# Mutating a minibinder against a HisA/HisF family protein

The target was a HisA/HisF family protein from a Thermoplasmatota archaeon.

Target sequence: MDKEVIPSLSLMDEKPVVVQDGEYEPYVYEGREQKLEGSLQKLGSYDRLYLLDLDGIEFNRPQTNALRKISTRKEVWADIGARDSKGITDAYIAGADRAVISTKTISSKECISNSIELSDELILSIEFKEEMISPSEEIRDMGMRGISEFCLEEGMDTIILVDLSDDRFEKKYLHRLPKGDYDLFVGGISKNEIDHLKHPNLSGFILGLEEAVKYNQN

Starting minibinder sequence: MISPEDLAIAAPGLARAMALDLPAIDVDLSDGSVAVLLWRQDGDRVSAALLIYPAELRTRRRRRRDGHAVGIATLEPRLGGPLRPVASKERPR

In silico complex, binder last:
């Protein structure tokens, strides 16, 4: 079965950015800094996009105008850094097709439960750098398996696993995920790694903007 | 765009959700589909999203089992003013 490749687009101050040496830098293509519209044009062959709203994620100041513009062009899975169900509602109001609950920003298990009661379209994103990243001690104590089982039992059907390290994706983290009927997407992975990754639920990959543009050109 | 008929249905739904302080409610649309209405208030501005499901996905149990929204509409009604649609789209599969 073919796996789906979904480009991620990271936005800071409404500008596309990429990671260079651990820092976010403006996206440059053929020597020229690219704005949002130019970046979307280069992703023209992709119907779906994973939005990382860095202002929402880092500062709880979602870039809702940018999300609106993107949503007119693409199906959008949006991580706007929701801390609670209000953030989830804001993502949908801005035009997200599926709102992302991310372990790195959601404030508590209760906030997850409240969000699930609002929508059946949610996606769980688990971010890790050796360990799962979360501001909530409760969520950290549950671990990757515990939070995954909780969300799946509540009716969610899609998990994104994101390795935030600078190193190769570590396959050992895949065995921490529960068995079940769900779609798994893996991010924080390079194009060169996607053919070697195996998991029974693996449905696709989230590739960063530069990798996705190159992948499209092959 | 959401139809004028469905906009007229959504307005009382929004008013009911606000009066009951419910962050989401189900609203039956004119063609038999159901919308999950989500809303937020920021000062005197009220914004809402309608996640639209076909009639066969009317119940939450069926939605969780059988599929996803087929459309989204967003509204920015003002308190006491006319509804103002902002955007709508049909979701591809």
């Amino acid at each position: 079965m073919d796996k789906e490749v979904i480009p991620s687009l990271s936005l800071m101050d409404e500008k596309p950015v990429v990671v260079q040496d651990g820092e976010y830098e403006p996206y440059v293509y053929e020597g020229r800094e690219q704005k949002l519209e130019g970046s979307l044009q280069k992703l023209g062959s992709y119907d779906r996009l994973y939005l990382l709203d860095l202002d929402g994620i880092e500062f709880n100041r979602p870039q809702t105008n940018a999300l609106r513009k993107i949503s007119t062009r693409k199906e959008v899975w949006a991580d706007i850094g929701a801390r609670d169900s209000k953030g989830i509602t804001d993502a949908y109001i801005a035009g997200a097709d599926r709102a992302v609950i991310s372990t790195k920003t959601i404030s508590s298990k209760e906030c997850i439960s409240n969000s699930i009661e609002l929508s059946d379209e949610l996606i769980l994103s688990i971010e890790f750098k050796e360990e799962m990243i979360s501001p909530s001690e409760e969520i950290r104590d549950m671990g990757m398996r515990g939070i995954s089982e909780f969300c799946l039992e509540e009716g969610m059907d899609t998990i994104i696993l994101v390795d935030l390290s600078d190193d190769r994706f570590e396959k050992k983290y895949l065995h921490r995920l529960p068995k079940g009927d769900y779609d798994l997407f893996v991010g924080g992975i390079s194009k060169n790694e996607i053919d070697h990754l195996k998991h029974p639920n693996l449905s696709g990959f989230i590739l960063g903007l530069e990798e996705a543009v190159k992948y499209n050109q092959n | 765009m959401i139809s004028p008929e469905d906009l007229a249905i959504a307005a009382p739904g929004l008013a009911r959700a606000m009066a009951l302080d419910l962050p989401a409610i189900d609203v039956d649309l004119s063609d038999g589909s159901v919308a999950v209405l989500l809303w937020r208030q920021d000062g005197d501005r009220v914004s809402a999203a309608l996640l639209i499901y076909p009639a066969e996905l009317r119940t939450r149990r069926r939605r969780r089992r059988d599929g996803h929204a087929v459309g989204i509409a967003t509204l920015e009604p003002r308190l006491g003013g006319p509804l103002r649609p902002v955007a709508s789209k049909e979701r591809p599969r």

Every structure and every effect on binding described here was predicted by computer, and none was measured.

## The interface around target Leu118 and Asp120

Due to Pro23→Met, the predicted interaction was undermined relative to the starting design, which remained the incumbent, or best design so far. Pro23 sat in a binder loop and rested against Leu118 in a target helix. Methionine is also hydrophobic, but this variant could not be placed on the target with confidence. Proline's ring restricts the backbone, so replacing it with a long, flexible side chain may have loosened the loop.

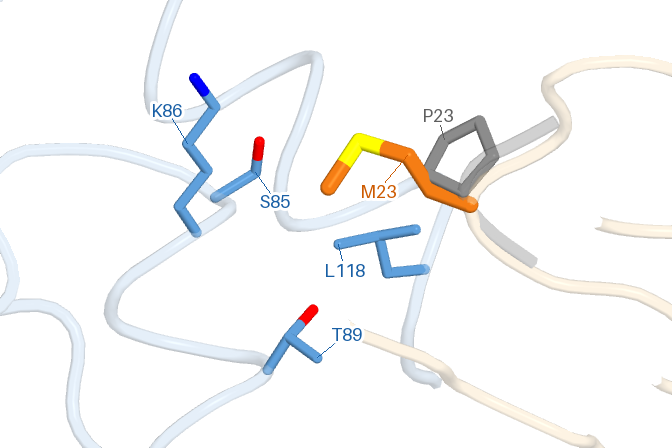
Binder Pro23→Met near target Ser85, Lys86, Thr89 and Leu118, with the old side chain in gray, the new one in orange and target residues in blue. Each close-up shows one of several predicted models, with close polar atoms joined by dashes; the text follows the consensus of the predictions, so the two can differ.

In the Arg63→Glu variant, the modelled bond with the target was weaker than in the incumbent. Arg63, on the binder's second helix, had formed a salt bridge with Asp120 in a target loop. No reliable arrangement emerged for the variant, but the charge reversal offered a likely explanation: a glutamate here would repel the aspartate that arginine had attracted.

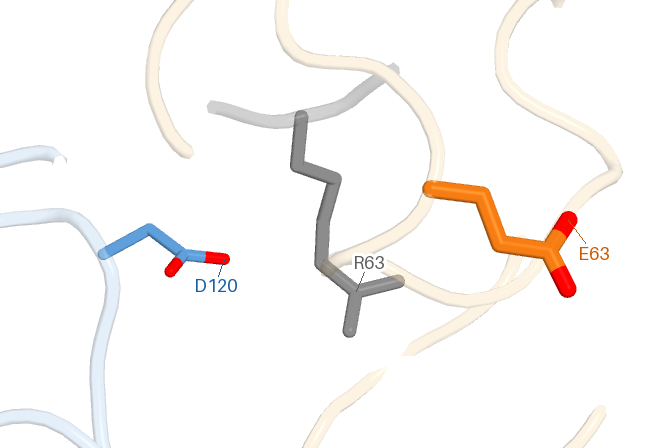
Binder Arg63→Glu, laid onto the incumbent's pose beside target Asp120.

With Arg63→Lys in place, the binder was predicted to underperform the incumbent. Lysine kept the positive charge, yet it lost the bridge to target Asp120 and only grazed target Gly155. Binder Arg60 also lost its hydrogen bond to the backbone of target Glu117. Together, the mutations at position 63 suggested that charge alone was insufficient, and that arginine's longer reach and broad guanidinium group mattered.

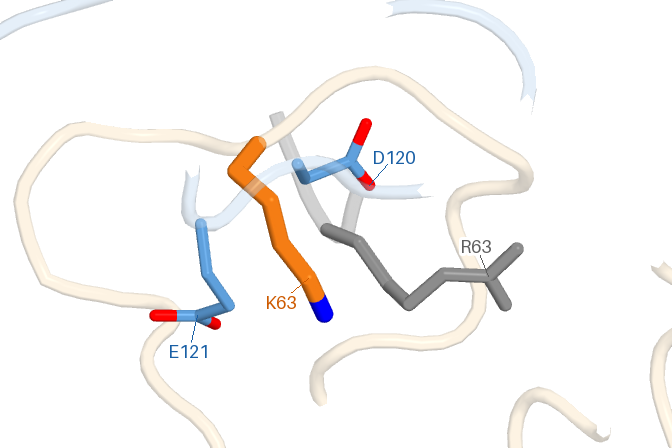
Binder Arg63→Lys with target Asp120 and Glu121.

## The binder's strands and loops around target Tyr92 and Ile93

The computed interaction made by the Ala49→Met variant lost a great deal of strength against the incumbent. Ala49, on the binder's third strand, had nestled against Tyr92 and Ile93 on a target helix. The variant had no trustworthy docked structure. Where a methyl group already reaches the partner there is often little spare room, so methionine probably crowded the two surfaces apart.

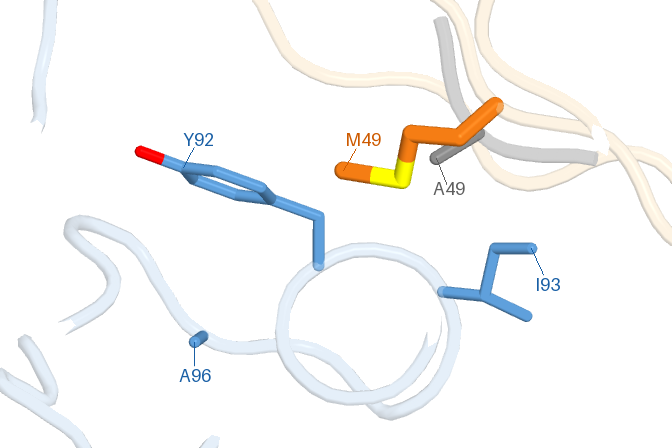
Binder Ala49→Met with target Tyr92, Ile93 and Ala96.

Due to Pro23→Asn and Ala87→Lys together, the predicted interaction was severely undermined. Binder Pro23 had leaned on target Leu118, while Ala87, on the binder's fifth strand, had only brushed target Arg68. The variant's placement was too uncertain to show new contacts. Losing proline may again have hurt, and lysine may have been repelled by the target arginine, but their contributions could not be separated.

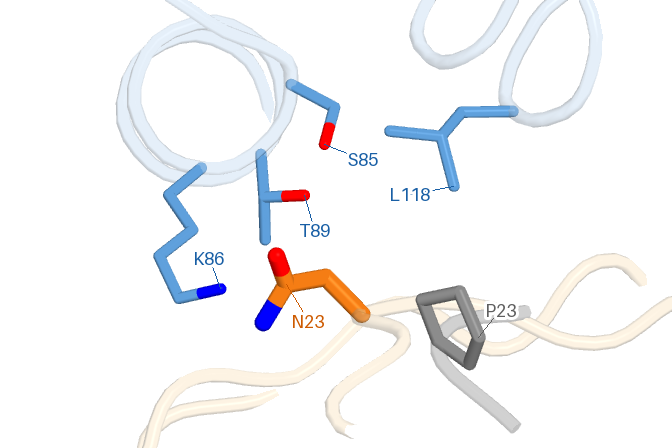
Binder Pro23→Asn with target Ser85, Lys86, Thr89 and Leu118.

In the Trp39→Glu variant, binding was expected to be far weaker than in the incumbent. Trp39, on the binder's second strand, had made only glancing contact with target Thr89 and Ile93, too little to explain the result. The variant found no convincing position on the target. Tryptophan may have supported the binder's own fold in a way that a charged side chain could not.

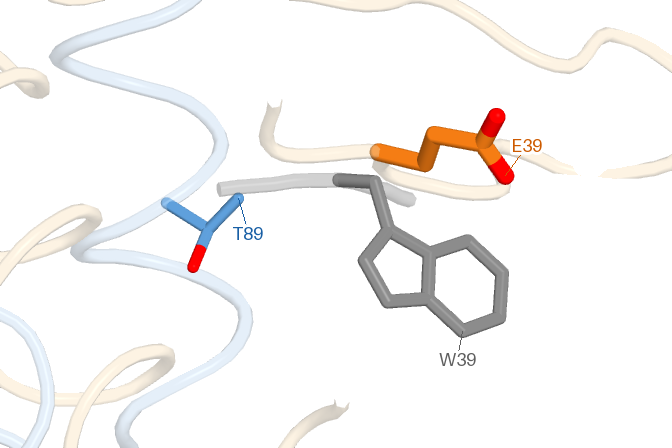
Binder Trp39→Glu, overlaid on the incumbent's pose near target Thr89.

With Arg40→Tyr in place, the binder fell far short of the incumbent in the predictions. Arg40, also on the second strand, had lain against target Lys86, Thr89 and Ile93 and formed a salt bridge with target Asp90, despite the like charge of nearby Lys86. The variant gave no dependable model of the complex. Tyrosine would remove that repulsion, but losing the salt bridge and arginine's flexible fit presumably cost much more.

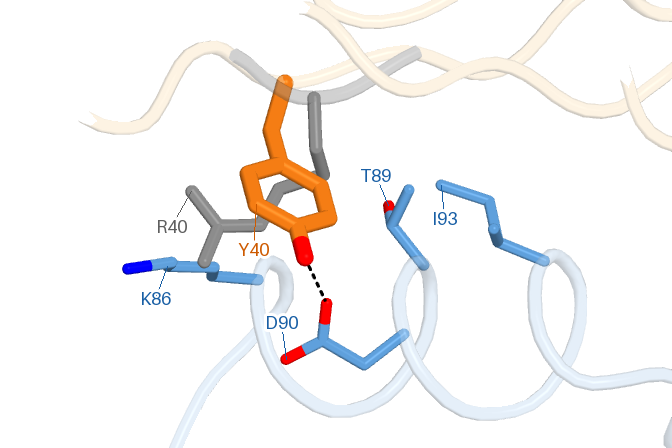
Binder Arg40→Tyr with target Lys86, Thr89, Asp90 and Ile93.

The modelled interaction made by the Leu51→Trp variant lost strength against the incumbent. Leu51, on the binder's third strand, had pressed against target Tyr92, and tryptophan did the same without gaining another partner. Its large, rigid ring may simply have fitted less comfortably than leucine.

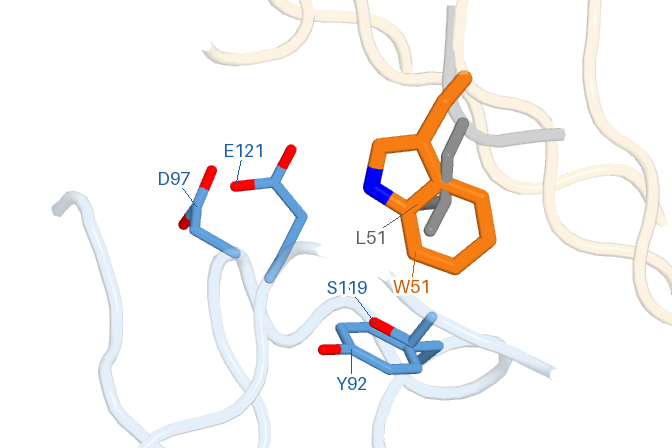
Binder Leu51→Trp with target Tyr92, Asp97, Ser119 and Glu121.

Due to the combination of Trp39→Arg and His68→Arg, the predicted interaction was greatly weakened. Binder Trp39 had skimmed target Thr89 and Ile93, and His68, in a binder loop, had touched and hydrogen-bonded to target Glu121. Neither arginine's contacts could be assigned reliably. The earlier Trp39→Glu result cast suspicion on the loss of tryptophan, but this pair could not show what either mutation did alone.

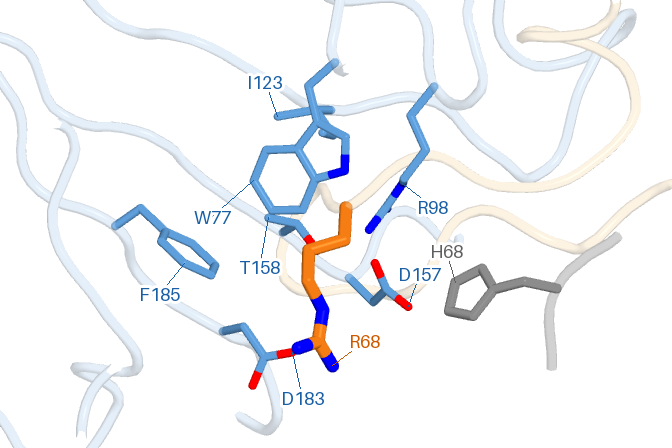
Binder His68→Arg, laid onto the incumbent's pose among target residues including Arg98, Asp157, Thr158 and Asp183.

## The binder's fourth strand

In the Thr74→Ile variant, the predicted bond with the target was stronger than in the incumbent. Thr74, on the binder's fourth strand, had hydrogen-bonded to target Arg68 and touched target Ile93. Isoleucine gave up the hydrogen bond and kept the Ile93 contact. Meanwhile, binder Glu76 formed a salt bridge with target Arg68, and binder Arg63 settled against target Asp120.

Isoleucine shares threonine's β-branched shape, which suits a strand, and probably offered a better hydrophobic partner to target Ile93. This variant became the incumbent.

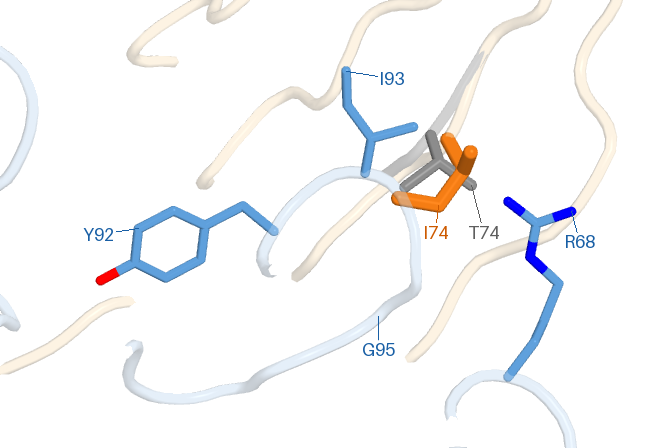
Binder Thr74→Ile with target Arg68, Tyr92, Ile93 and Gly95.

With Pro77→Met added, the binder was predicted to outperform the incumbent by a wide margin. Neither residue at this fourth-strand position made lasting contact with the target, and the bridge from binder Glu76 to target Arg68 disappeared, so the contacts did not explain the gain. Proline lacks the backbone NH used in strand pairing, and replacing it may have improved the binder's sheet. The new incumbent carried Ile74 and Met77.

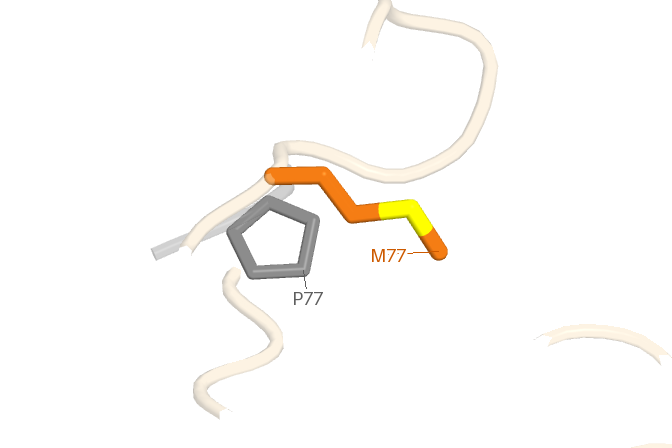
Binder Pro77→Met, with no target residue close enough to be drawn.

## The interface around target Asp97 and Glu121

The computed interaction made by the His68→Leu variant lost much of the incumbent's strength. In its binder loop, His68 had rested on target Glu121 and hydrogen-bonded to it, whereas the variant had no clear binding orientation. Leucine's side chain cannot form hydrogen bonds, so it was probably a poor neighbour for this charged part of the target.

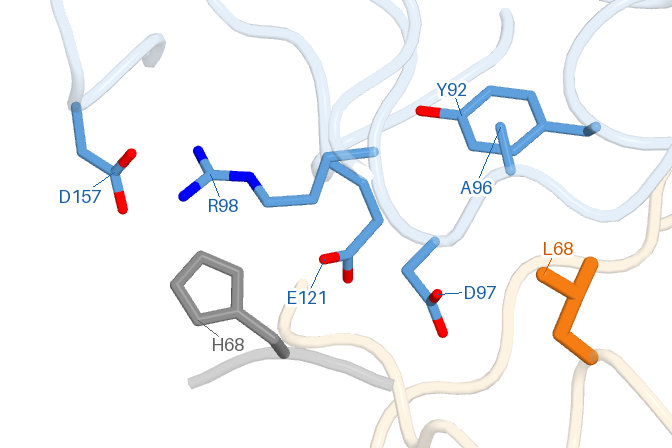
Binder His68→Leu, overlaid on the incumbent's pose near target residues including Asp97, Arg98, Glu121 and Asp157.

After Lys89→Phe, the predicted strength of the interaction was essentially undisturbed. Lys89, on the binder's fifth strand, had formed a salt bridge with target Asp97 and hydrogen bonds to the backbone of target Ser71 and Lys74. Phenylalanine instead lay against target Arg68, Ser71 and Thr72.

Binder Arg91 took over those backbone hydrogen bonds, which may have helped offset the loss. Elsewhere, binder Arg60 gained close contact with target Asp120, while binder His68 no longer rested on target Glu121. The incumbent kept Lys89.

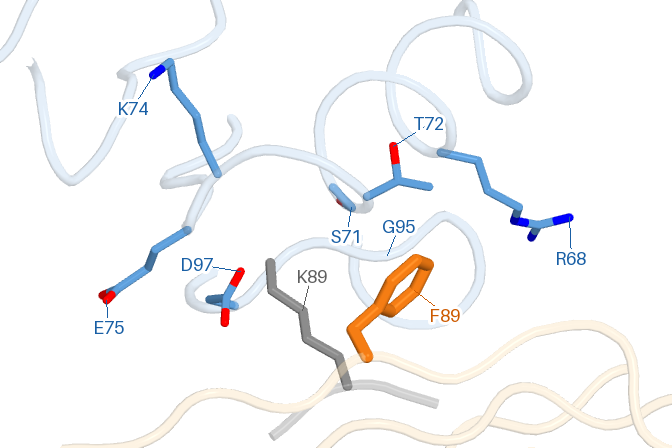
Binder Lys89→Phe among target residues including Arg68, Ser71, Thr72, Lys74 and Asp97.

In the variant combining Leu38→Trp and Arg91→Tyr, the modelled bond with the target was far weaker than in the incumbent. On the binder's second strand, Trp38 kept leucine's contacts with target Tyr92 and Leu118, reached target Ser119 and hydrogen-bonded to the Leu118 backbone. In a binder loop, Tyr91 still touched target Asp97, but a hydrogen bond to it replaced arginine's salt bridges with target Glu75 and Asp97.

Binder His68 gained a hydrogen bond to target Asp157, and binder Arg40 escaped the nearby charge of target Lys86. However, binder Leu51 and Tyr53 no longer sat snugly against target Tyr92 and Glu121, respectively. Tryptophan's bulk, the lost salt bridges or both may have outweighed the new contacts.

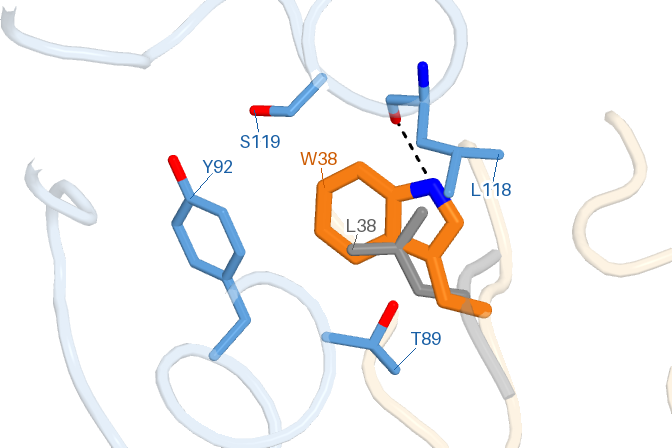
Binder Leu38→Trp with target Thr89, Tyr92, Leu118 and Ser119.

With Ile72→Phe in place, the binder roughly matched the incumbent in predicted binding. On the binder's fourth strand, isoleucine had leaned on target Asp97, and phenylalanine lay against target Gly95 instead. This looked like an even exchange along the same target loop, and the incumbent kept Ile72.

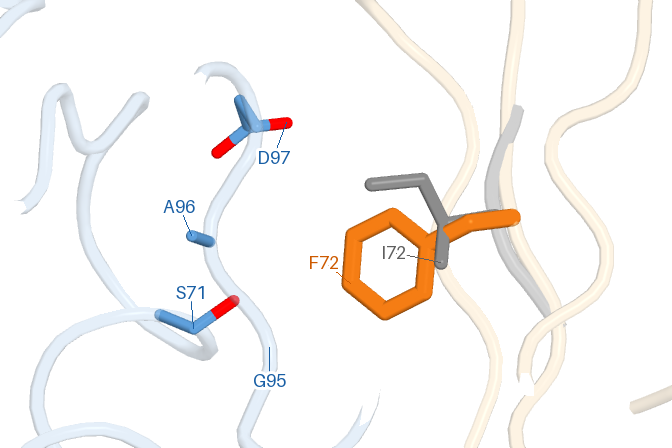
Binder Ile72→Phe with target Ser71, Gly95, Ala96 and Asp97.

## The flanks near target Asp157 and Ser71

The predicted interaction made by the variant with Asp66→Arg and His68→Arg gained strength over the incumbent. Asp66, in a binder loop, had made no persistent target contact. Arg66 formed salt bridges with target Asp181 and Asp183, lay along target Asp157, Asp181 and Tyr182, and hydrogen-bonded through its backbone to Asp157. Binder Arg68 gave up histidine's hydrogen bond to target Glu121 while still touching it, and formed a salt bridge with target Asp157. It also sat against the like-charged target Arg98.

A more positive loop plausibly suited this cluster of aspartates, although neither mutation could take the credit alone. His68→Arg had fared very differently alongside Trp39→Arg, a reminder that a poor double mutant need not condemn both its mutations. Arg66 and Arg68 were carried into the new incumbent.

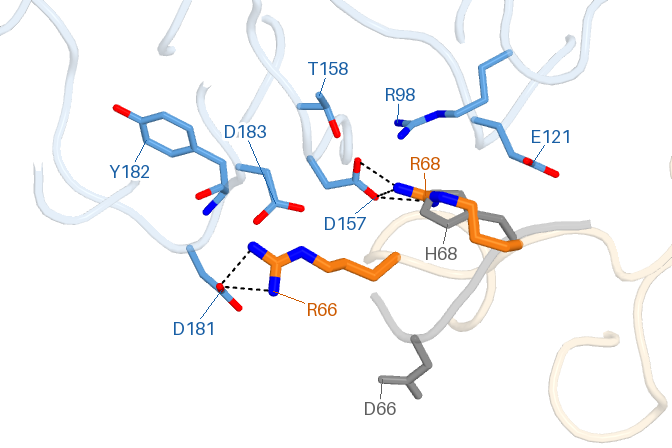
Binder Asp66→Arg and His68→Arg among target residues including Arg98, Glu121, Asp157, Asp181, Tyr182 and Asp183.

After Ala87→His, the computed strength of the interaction was about unchanged. On the binder's fifth strand, alanine had scarcely reached target Arg68. Histidine contacted target Arg68, Ser71 and Thr72 and hydrogen-bonded to Ser71, to which binder Lys89 also gained a hydrogen bond. These additions may only have repaid the cost of removing water from polar groups. The incumbent kept Ala87.

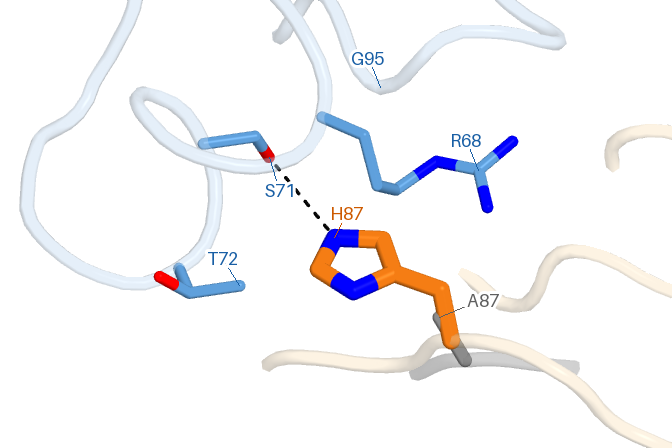
Binder Ala87→His with target Arg68, Ser71, Thr72 and Gly95.

## The whole interface

The best design carried Asp66→Arg, His68→Arg, Thr74→Ile and Pro77→Met. It was predicted to bind far better than the starting design, and its interface was modelled with confidence.

Final sequence: MISPEDLAIAAPGLARAMALDLPAIDVDLSDGSVAVLLWRQDGDRVSAALLIYPAELRTRRRRRRRGRAVGIAILEMRLGGPLRPVASKERPR

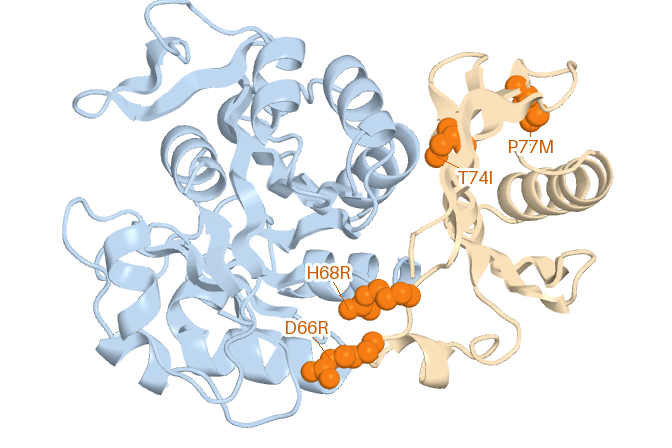
The whole final complex, with the target in pale blue, the binder in pale orange and the side chains that differ from the start as orange spheres.

The predictions favored a closely fitted hydrophobic centre over target Tyr92, Ile93 and Leu118. The binder supplied it with Pro23, small side chains at Ala24, Ser47 and Ala49, and aliphatic ones at Leu38, Leu51 and Ile74. Binder Trp39 and Met77 were favored despite little or no target contact, perhaps because they supported the fold.

Around that centre, the predictions favored arginines facing the target's acidic residues: binder Arg40 at target Asp90, binder Arg60, Arg63 and Arg64 at target Asp120, binder Arg91 at target Asp97 and Glu121, and the binder's Arg66 and Arg68 pair at target Asp157, Asp181 and Asp183. Binder Tyr53 and the backbone of Ala69 added hydrogen bonds to target Glu121. Binder positions 72, 87 and 89 accepted the aromatic replacements tried, without clear benefit.

The changes to avoid in the binder, according to the predictions, were extra bulk at positions 49 and 51, loss of Pro23, a charge in place of Trp39, a nonpolar leucine at position 68, and replacement of the salt-bridging Arg40 or Arg63, the latter even by lysine.